# Interface replacements in an antibody Fv against spore-associated protein A

Target, spore-associated protein A from Micromonospora: MIERACRGALTVAVLTTAGLAVAAPARAAQADITVTSASAVTVYQLQVNGTVTCTGSTGAAHLSVSATQVLPFSFGTASMDVPCANGPVAWEILIFSGFGWQSFHQVIVNAQMTDDVQGADSTSGNWWA

Starting Fv: VH: QVQLQESGPGLVKPSETLSLTCTVSGFLNPEDLWHWVRQAPGKGLEWLGVIINEQIQVYNTPFTSRLTISVDTSKNQFSLKLSSVTAADTAVYYCARMYERPFPHWGQGTLVTVSS VL: EIVLTQSPDFQSVTPKEKVTITCRASQSVGYYLHWYQQKPDQSPKLLIKHAKILSSGIPSRFSGSGSGTDFTLTINSLEAEDAATYYCQQSYSPDWTFGQGTKLEIK

A model of the two together, with the target as the first chain:
């Protein structure tokens, strides 16, 4: 019985022996989101890249991504839908901030996802914008 | 050009809620930063708060328990509610748009008097 | 909280004189300092953005200087219409704050 948790997520929670019936038990929807990079691509736009996994869903993952710089203060958020597939799906989002982004400064990124089978996950970290 | 207009009651009784609306001419761009600022008679300017991306509010610390800022994009409006008012809340209230960090656009201001 | 202290609070001046107003921040704000003019019964008007850059439509007799904690607004050759209250404002960190104001009157 394998349950996989990511930070802050309700991912709650698989396998069987081969040979006979291989119906997985009701597979805990594996919902997983990662952030792999963040950089200021213009004064007002931060590009954030990552992956999302939503096994057990044939619909979309609903992503919400936010970013913060502390001094000088900046903040922005954006959302997108990513089609679910078997395995990780790469995504890219542009986050606008009317305050502007400082290149070569830390940015705190928080990313959240939900899917249509009650899967959810979140992650956060620091990147060099 | 962006034009801002405050509206709402000019007189509010103590302990009640002050409620104002700012109407934005043209399009209320969700990427813009919409602020409220006030000025008591004969006094300086005091920033009250901002709404970011139509969803996230940042309030001046003394007002965090009393202030609500909200947006109605269908009406191109954003609003201020200040609860439990006293005479100290008597002021001219301005809505303002922040762009590239300063405030280049202000409404004309509306005086709200808190009196019995 | 970043406190902005303006000096002087009040100044009575003769037309065509040079006027200097200062703003001191309690901690560094970099260049995120802006100046506004407010005439009686009017909303504030942006004069100078980012310490030094004239806002659109502002006469060249206005200039700004400084960075970090010490900033100056200068009016070269004061005009009668420059009678107003002047405010500095920082946009570096919430809570965003204004100076207490400097009132200029014409003698």
């Amino acid at each position: 019985m394998i349950e996989r948790a990511c930070r802050g997520a309700l991912t709650v929670a698989v396998l069987t022996t081969a040979g006979l019936a291989v119906a997985a038990p009701a597979r805990a929807a594996q919902a997983d989101i990662t952030v792999t990079s963040a950089s200021a691509v213009t004064v007002y736009q931060l590009q954030v890249n990552g992956t999302v996994t939503c096994t057990g869903s044939t619909g979309a993952a609903h992503l919400s991504v936010s970013a913060t710089q502390v001094l000088p203060f900046s903040f922005g958020t954006a959302s997108m839908d990513v089609p679910c597939a078997n395995g990780p799906v790469a995504w890219e989002i542009l986050i606008f901030s009317g305050f502007g982004w400082q290149s070569f400064h830390q940015v705190i990124v928080n990313a959240q996802m939900t899917d249509d089978v009650q899967g959810a996950d979140s992650t956060s970290g620091n990147w060099w914008a | 050009q962006v034009q801002l207009q405050e509206s709402g009651p000019g007189l509010v009784k103590p302990s009640e809620t002050l409620s104002l609306t700012c109407t934005v001419s043209g399009f209320l761009n969700p990427e813009d930063l919409w602020h409220w600022v006030r000025q008591a008679p004969g006094k300086g300017l005091e920033w009250l708060g901002v709404i970011i991306n139509e969803q996230i509010q940042v309030y001046n610390t003394p007002f965090t328990s009393r202030l609500t800022i909200s947006v109605d994009t269908s009406k191109n409006q954003f609003s201020l509610k200040l609860s439990s008012v006293t005479a100290a809340d008597t002021a001219v209230y301005y809505c303002a748009r922040m762009y590239e960090r300063p405030f280049p656009h202000w409404g004309q201001g509306t005086l709200v008097t808190v009196s019995s | 909280e970043i406190v902005l202290t303006q000096s002087p609070d009040f100044q009575s001046v003769t037309p065509k004189e040079k006027v200097t107003i200062t703003c001191r921040a309690s901690q560094s704000v970099g260049y995120y300092l802006h100046w506004y003019q407010q005439k009686p019964d009017q909303s504030p008007k942006l004069l100078i953005k980012h310490a030094k850059i004239l806002s659109s439509g502002i006469p060249s007799r206005f200039s700004g200087s400084g960075s970090g904690t010490d900033f100056t607004l200068t009016i070269n050759s004061l005009e009668a219409e420059d009678a107003a209250t002047y405010y500095c404002q920082q946009s570096y960190s919430p809570d965003w704050t204004f100076g207490q104001g400097t009132k200029l009157e014409i003698k």

The site comprises strand residues Phe75, Gly76, Thr77 and Phe96 and loop residues Tyr44, Leu71 to Phe73, Ser97 to Gly100, and Gln102. It is rich in aromatic rings and has no charged side chain.

Binder residues carry H: (heavy chain) or L: (light chain), target residues have no prefix, and numbering is sequential along each chain. All structures and outcomes are computed predictions, with no affinity measurements behind them. Each variant is made from, and compared with, the best design so far.

## H:p.Glu31Asp, H:p.Arg101Glu and L:p.Trp96Phe

With these replacements, predicted binding goes down sharply. In the starting design, H:Glu31 rests against Phe96, and L:Trp96 against Phe73 and Phe99. H:Arg101, in CDR-H3, lies on Phe99 and hydrogen-bonds to the backbones of Phe73 and Phe99. The variant has no reliable pose. Glutamate cannot donate hydrogen bonds as arginine does, which may contribute.

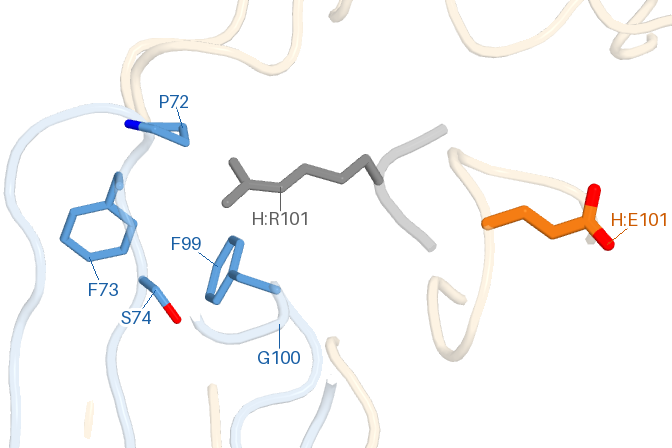
H:p.Arg101Glu overlaid on the earlier pose near Phe73 and Phe99, with the old side chain gray, the new one orange and target residues blue. Each close-up shows one of several predicted models, with close polar atoms joined by dashes; some don't hold up in repeat predictions, and the text doesn't count them.

## H:p.Leu33Thr and H:p.Ile52Ala

This variant is expected to bind far less avidly than the starting design. H:Leu33 in CDR-H1 meets Gly98 and Phe99, while H:Ile52 in CDR-H2 spans Phe75 and Phe99. Shortening both plausibly removes hydrophobic support for these rings, but no dependable model shows the new contacts.

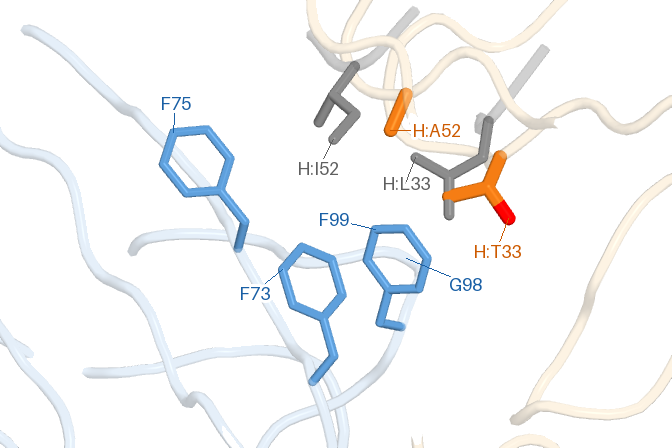
H:p.Leu33Thr and H:p.Ile52Ala with Phe73, Phe75, Gly98 and Phe99.

## H:p.Ile52Tyr, H:p.Arg101Leu and L:p.Trp96Met

When these replacements are applied, modelled contact with the target weakens greatly. All three original residues touch Phe99, and the variant cannot be placed with confidence. Leucine lacks arginine's hydrogen-bonding group, methionine lacks tryptophan's broad face, and tyrosine may crowd the space that isoleucine fills.

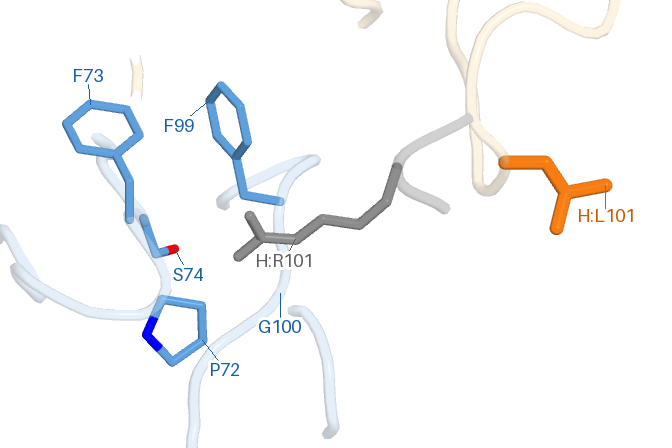
H:p.Arg101Leu overlaid on the earlier pose beside Phe73 and Phe99.

## H:p.Leu33Gln and H:p.Arg101Ile

With this pair, computed binding drops steeply, and no trustworthy pose emerges. Glutamine puts a polar amide where leucine meets Gly98 and Phe99. Isoleucine is hydrophobic but cannot reproduce the arginine side chain's bonds to the target backbone. Either change could be responsible.

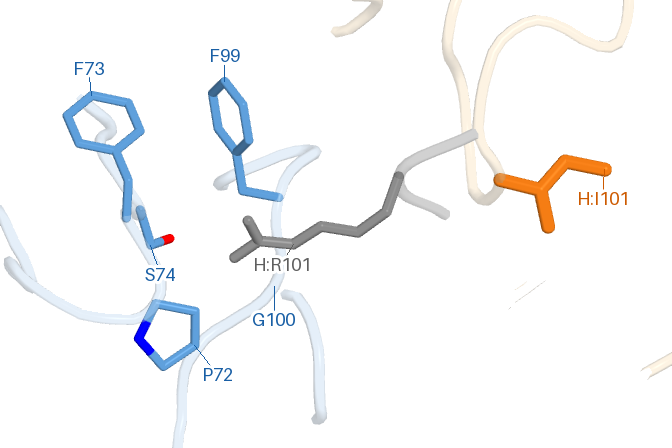
H:p.Arg101Ile superimposed on the earlier pose near Phe73, Phe99 and Gly100.

## H:p.Glu31Gln and L:p.Tyr32Thr

This variant is predicted to bind much less tightly than the starting design. L:Tyr32, in CDR-L1, lies against Pro72 and hydrogen-bonds to Gln102. Aromatic rings pair well with proline, and threonine may be too small to substitute. Glutamine also removes the charge of H:Glu31 beside Phe96. The new contacts remain unresolved.

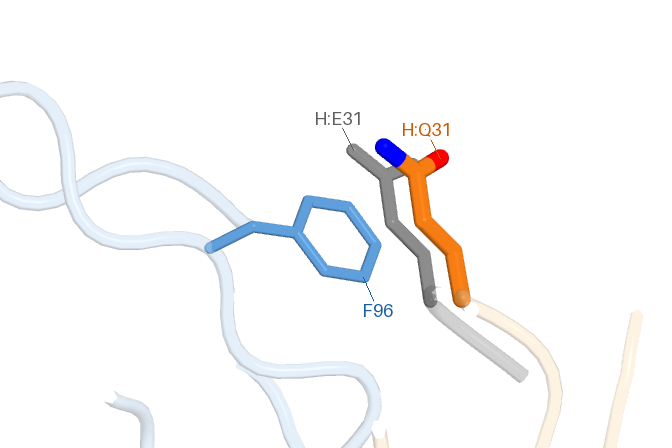
H:p.Glu31Gln overlaid on the earlier pose next to Phe96.

## H:p.Ile56Leu, H:p.Glu100Tyr and L:p.Pro94Ala

Once these replacements are made, binding is expected to strengthen, and all three are carried forward. H:Glu100 in CDR-H3 only grazes Tyr44 and Gly98, whereas H:Tyr100 settles against both. H:Leu56 keeps the contact with Phe75, and L:Ala94 that with Phe73.

Elsewhere, H:Gln55 gains packing and a hydrogen bond with Thr77, H:Asn53 loses its bond to the Thr77 backbone, and H:Leu33 leaves Gly98. Trading a carboxylate for a ring beside Tyr44 is a plausible source of the gain, although it is not tested alone.

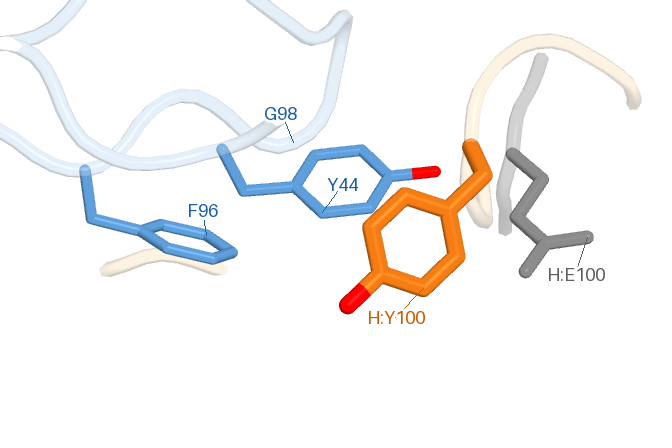
H:p.Glu100Tyr with Tyr44, Phe96 and Gly98.

## H:p.Glu31Met, H:p.Tyr100Asp and L:p.Ser93Leu

With this set, predicted binding falls far below that of the best design so far. Aspartate puts a short, charged group in place of the ring on Tyr44 and Gly98, probably undoing that packing. The other replacements affect the Phe96 contact and a position skimming Leu71 and Phe73. No reliable structure distinguishes their effects.

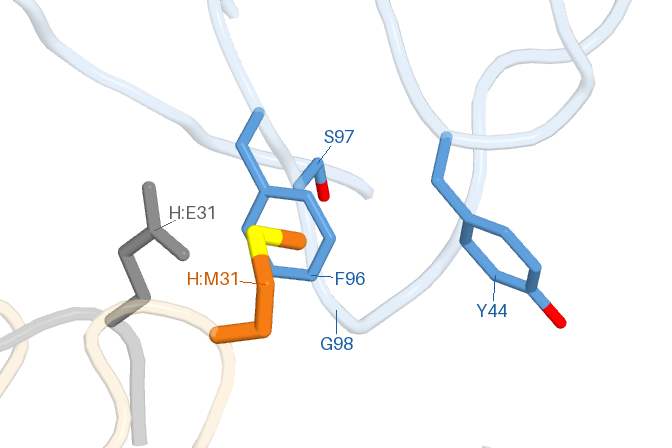
H:p.Glu31Met overlaid on the earlier pose near Tyr44 and Phe96.

## H:p.Gln55Leu, L:p.Tyr92Phe and L:p.Ala94Tyr

This variant is predicted to bind less avidly than the best design so far. H:Leu55 loses the hydrogen bond to Thr77 and scarcely reaches that residue. In CDR-L3, L:Phe92 preserves the packing on Leu71 and Pro72 and the backbone-to-backbone bond with Phe73. L:Tyr94 still meets Phe73, but the pose shifts and L:Trp96 loses that ring, suggesting that the bulkier neighbour may interfere.

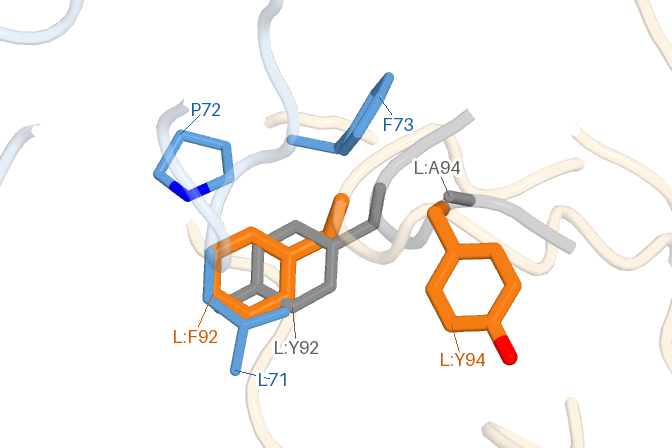
L:p.Tyr92Phe and L:p.Ala94Tyr with Leu71, Pro72 and Phe73.

## L:p.Tyr32Asn and L:p.Tyr92Ile

When both are applied, contact with the target is expected to weaken severely. The two tyrosines share Pro72, with L:Tyr32 also bonding to Gln102 and L:Tyr92 covering Leu71. Removing both rings plausibly leaves the proline poorly supported, though the modelled pose is too uncertain to confirm this.

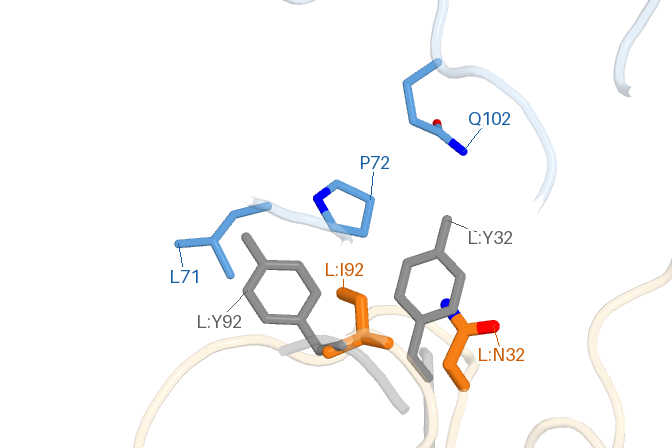
L:p.Tyr92Ile and L:p.Tyr32Asn overlaid on the earlier pose with Leu71, Pro72 and Gln102.

## H:p.Asn53Lys, H:p.Met98Lys and H:p.Arg101Thr

With these three, expected binding goes down sharply, leaving no credible pose. Beforehand, H:Asn53 touches Thr77 and H:Met98 touches Phe99. The lysines may bury charge against a site with no acidic partner, while threonine is probably too short to bridge the Phe73 and Phe99 backbones.

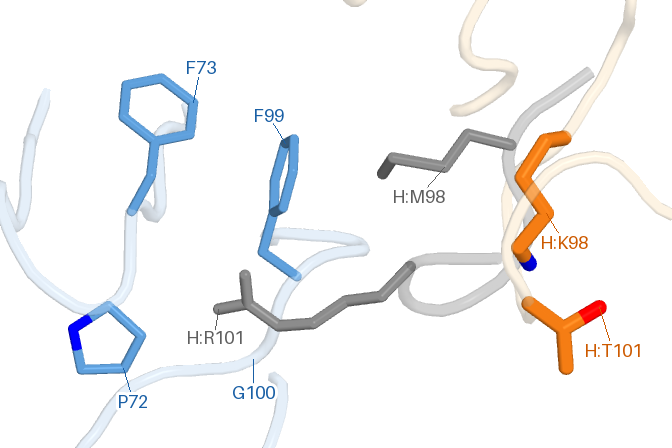
H:p.Arg101Thr and H:p.Met98Lys overlaid on the earlier pose near Phe73 and Phe99.

## H:p.Arg101Ile and L:p.Ala94Glu

This variant is predicted to bind far more weakly than the best design so far. It again removes the arginine that bonds to the target backbone, and introduces a carboxylate where alanine meets the nonpolar Phe73. Both are plausible costs, but its position on the target is uncertain.

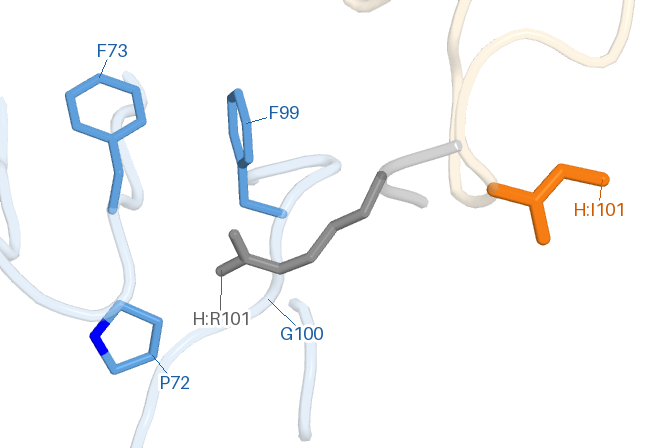
H:p.Arg101Ile superimposed on the earlier pose with Pro72, Phe73 and Phe99.

## H:p.Asn53Tyr and L:p.Tyr32Phe

When this pair is introduced, computed binding strengthens, and both replacements are kept. H:Asn53 rests on Thr77, whereas H:Tyr53 extends across Phe75, Gly76 and Phe96 and hydrogen-bonds to the Gly98 backbone. Glycine's lack of a side chain may leave room for the ring. L:Phe32 retains Pro72 but gives up the Gln102 bond, which therefore appears dispensable here. The broader CDR-H2 contact could explain the gain, but neither replacement is isolated.

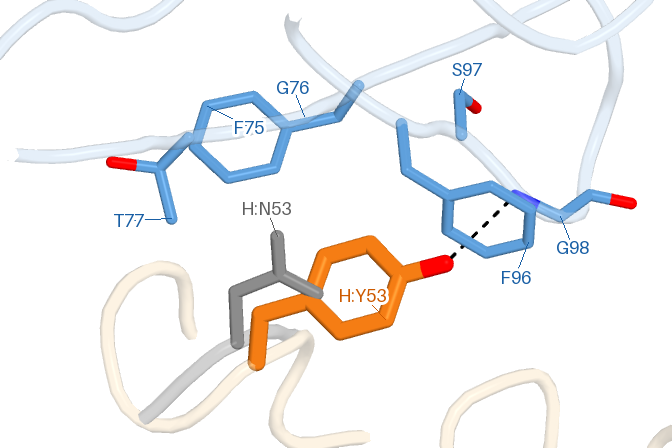
H:p.Asn53Tyr with Phe75, Gly76, Thr77, Phe96 and Gly98.

## H:p.Leu33Thr, H:p.Gln55Val and L:p.Tyr31Ser

With these replacements, predicted binding goes up, and all three are carried forward. H:Thr33 maintains the Phe99 contact. H:Val55 stays on Phe75 but loses glutamine's packing and hydrogen bond with Thr77. Neither L:Tyr31 nor L:Ser31 touches the target steadily. The contacts do not explain the improvement.

The acceptance of H:Thr33 suggests that H:p.Ile52Ala is the costlier half of their earlier pairing, although the surrounding sequence now differs.

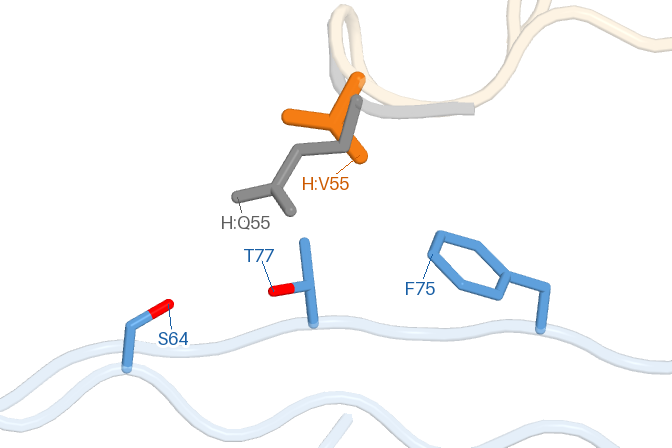
H:p.Gln55Val with Ser64, Phe75 and Thr77.

## H:p.Met98Asn and L:p.Lys52Ser

This variant is expected to bind far less avidly than the best design so far. H:Met98 in CDR-H3 presses against Phe99, which the shorter, polar asparagine hardly reaches. The CDR-L2 position has no stable target contact before or after, so lost packing on Phe99 is the likelier cause.

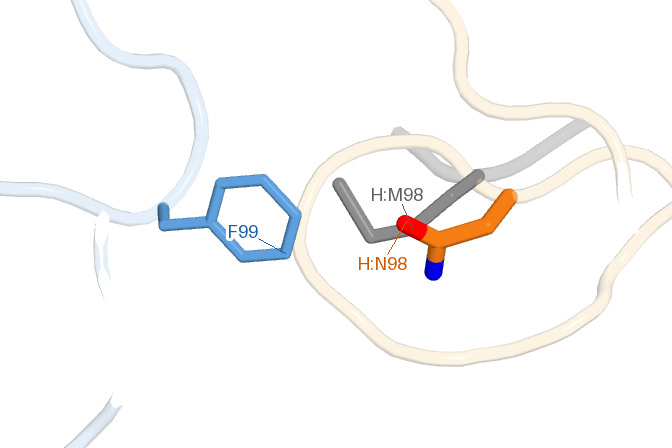
H:p.Met98Asn beside Phe99.

## L:p.Gly30Asp and L:p.Ser55His

When these replacements are applied, binding is predicted to persist about unchanged, and neither is kept. The positions, in CDR-L1 and CDR-L2 respectively, make no lasting target contact in either design, consistent with the neutral result.

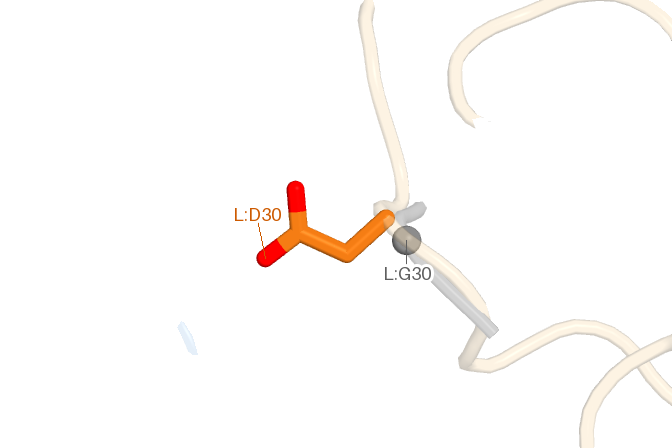
L:p.Gly30Asp, with no target residue close enough to be drawn.

## The final design

The best design overall combines H:p.Leu33Thr, H:p.Asn53Tyr, H:p.Gln55Val, H:p.Ile56Leu, H:p.Glu100Tyr, L:p.Tyr31Ser, L:p.Tyr32Phe and L:p.Pro94Ala. It is predicted to bind far better than the starting design, and its interface is modelled with confidence.

Final Fv: VH: QVQLQESGPGLVKPSETLSLTCTVSGFLNPEDTWHWVRQAPGKGLEWLGVIIYEVLQVYNTPFTSRLTISVDTSKNQFSLKLSSVTAADTAVYYCARMYYRPFPHWGQGTLVTVSS VL: EIVLTQSPDFQSVTPKEKVTITCRASQSVGSFLHWYQQKPDQSPKLLIKHAKILSSGIPSRFSGSGSGTDFTLTINSLEAEDAATYYCQQSYSADWTFGQGTKLEIK

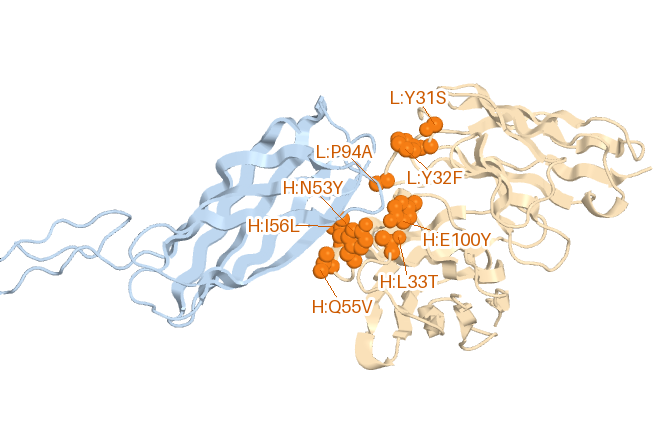
The final complex, with the target pale blue, the binder pale orange and side chains that differ from the start as orange spheres.

## What the target wants from a binder

The predictions favor largely hydrophobic packing around Phe73, Phe75 and Phe99. H:Ile52 reaches all three, L:Trp96 spans Phe73 and Phe99, and H:Met98 and H:Thr33 add to the cover on Phe99. Aliphatic H:Val55 and H:Leu56 sit on Phe75, and small L:Ala94 on Phe73. H:Arg101 ties two target loops together through their backbones. Every variant replacing it fares far worse, though each carries other replacements too.

Around this core, the predictions favor aromatic side chains: H:Tyr53 over Phe75 and Gly76 with a bond to Gly98, H:Tyr100 on Tyr44, and L:Phe32 and L:Tyr92 on Pro72. Hydrogen bonds to Thr77 and Gln102 appear expendable.

The predictions argue against shortening H:Ile52, making H:Met98 polar, removing the rings around Pro72, or placing charge or bulk at L:Ala94. Acidic replacements for H:Tyr100 or H:Arg101, and all tested replacements of H:Glu31 and L:Trp96, also accompany large predicted losses. Because the replacements come in groups, each of these preferences remains an inference.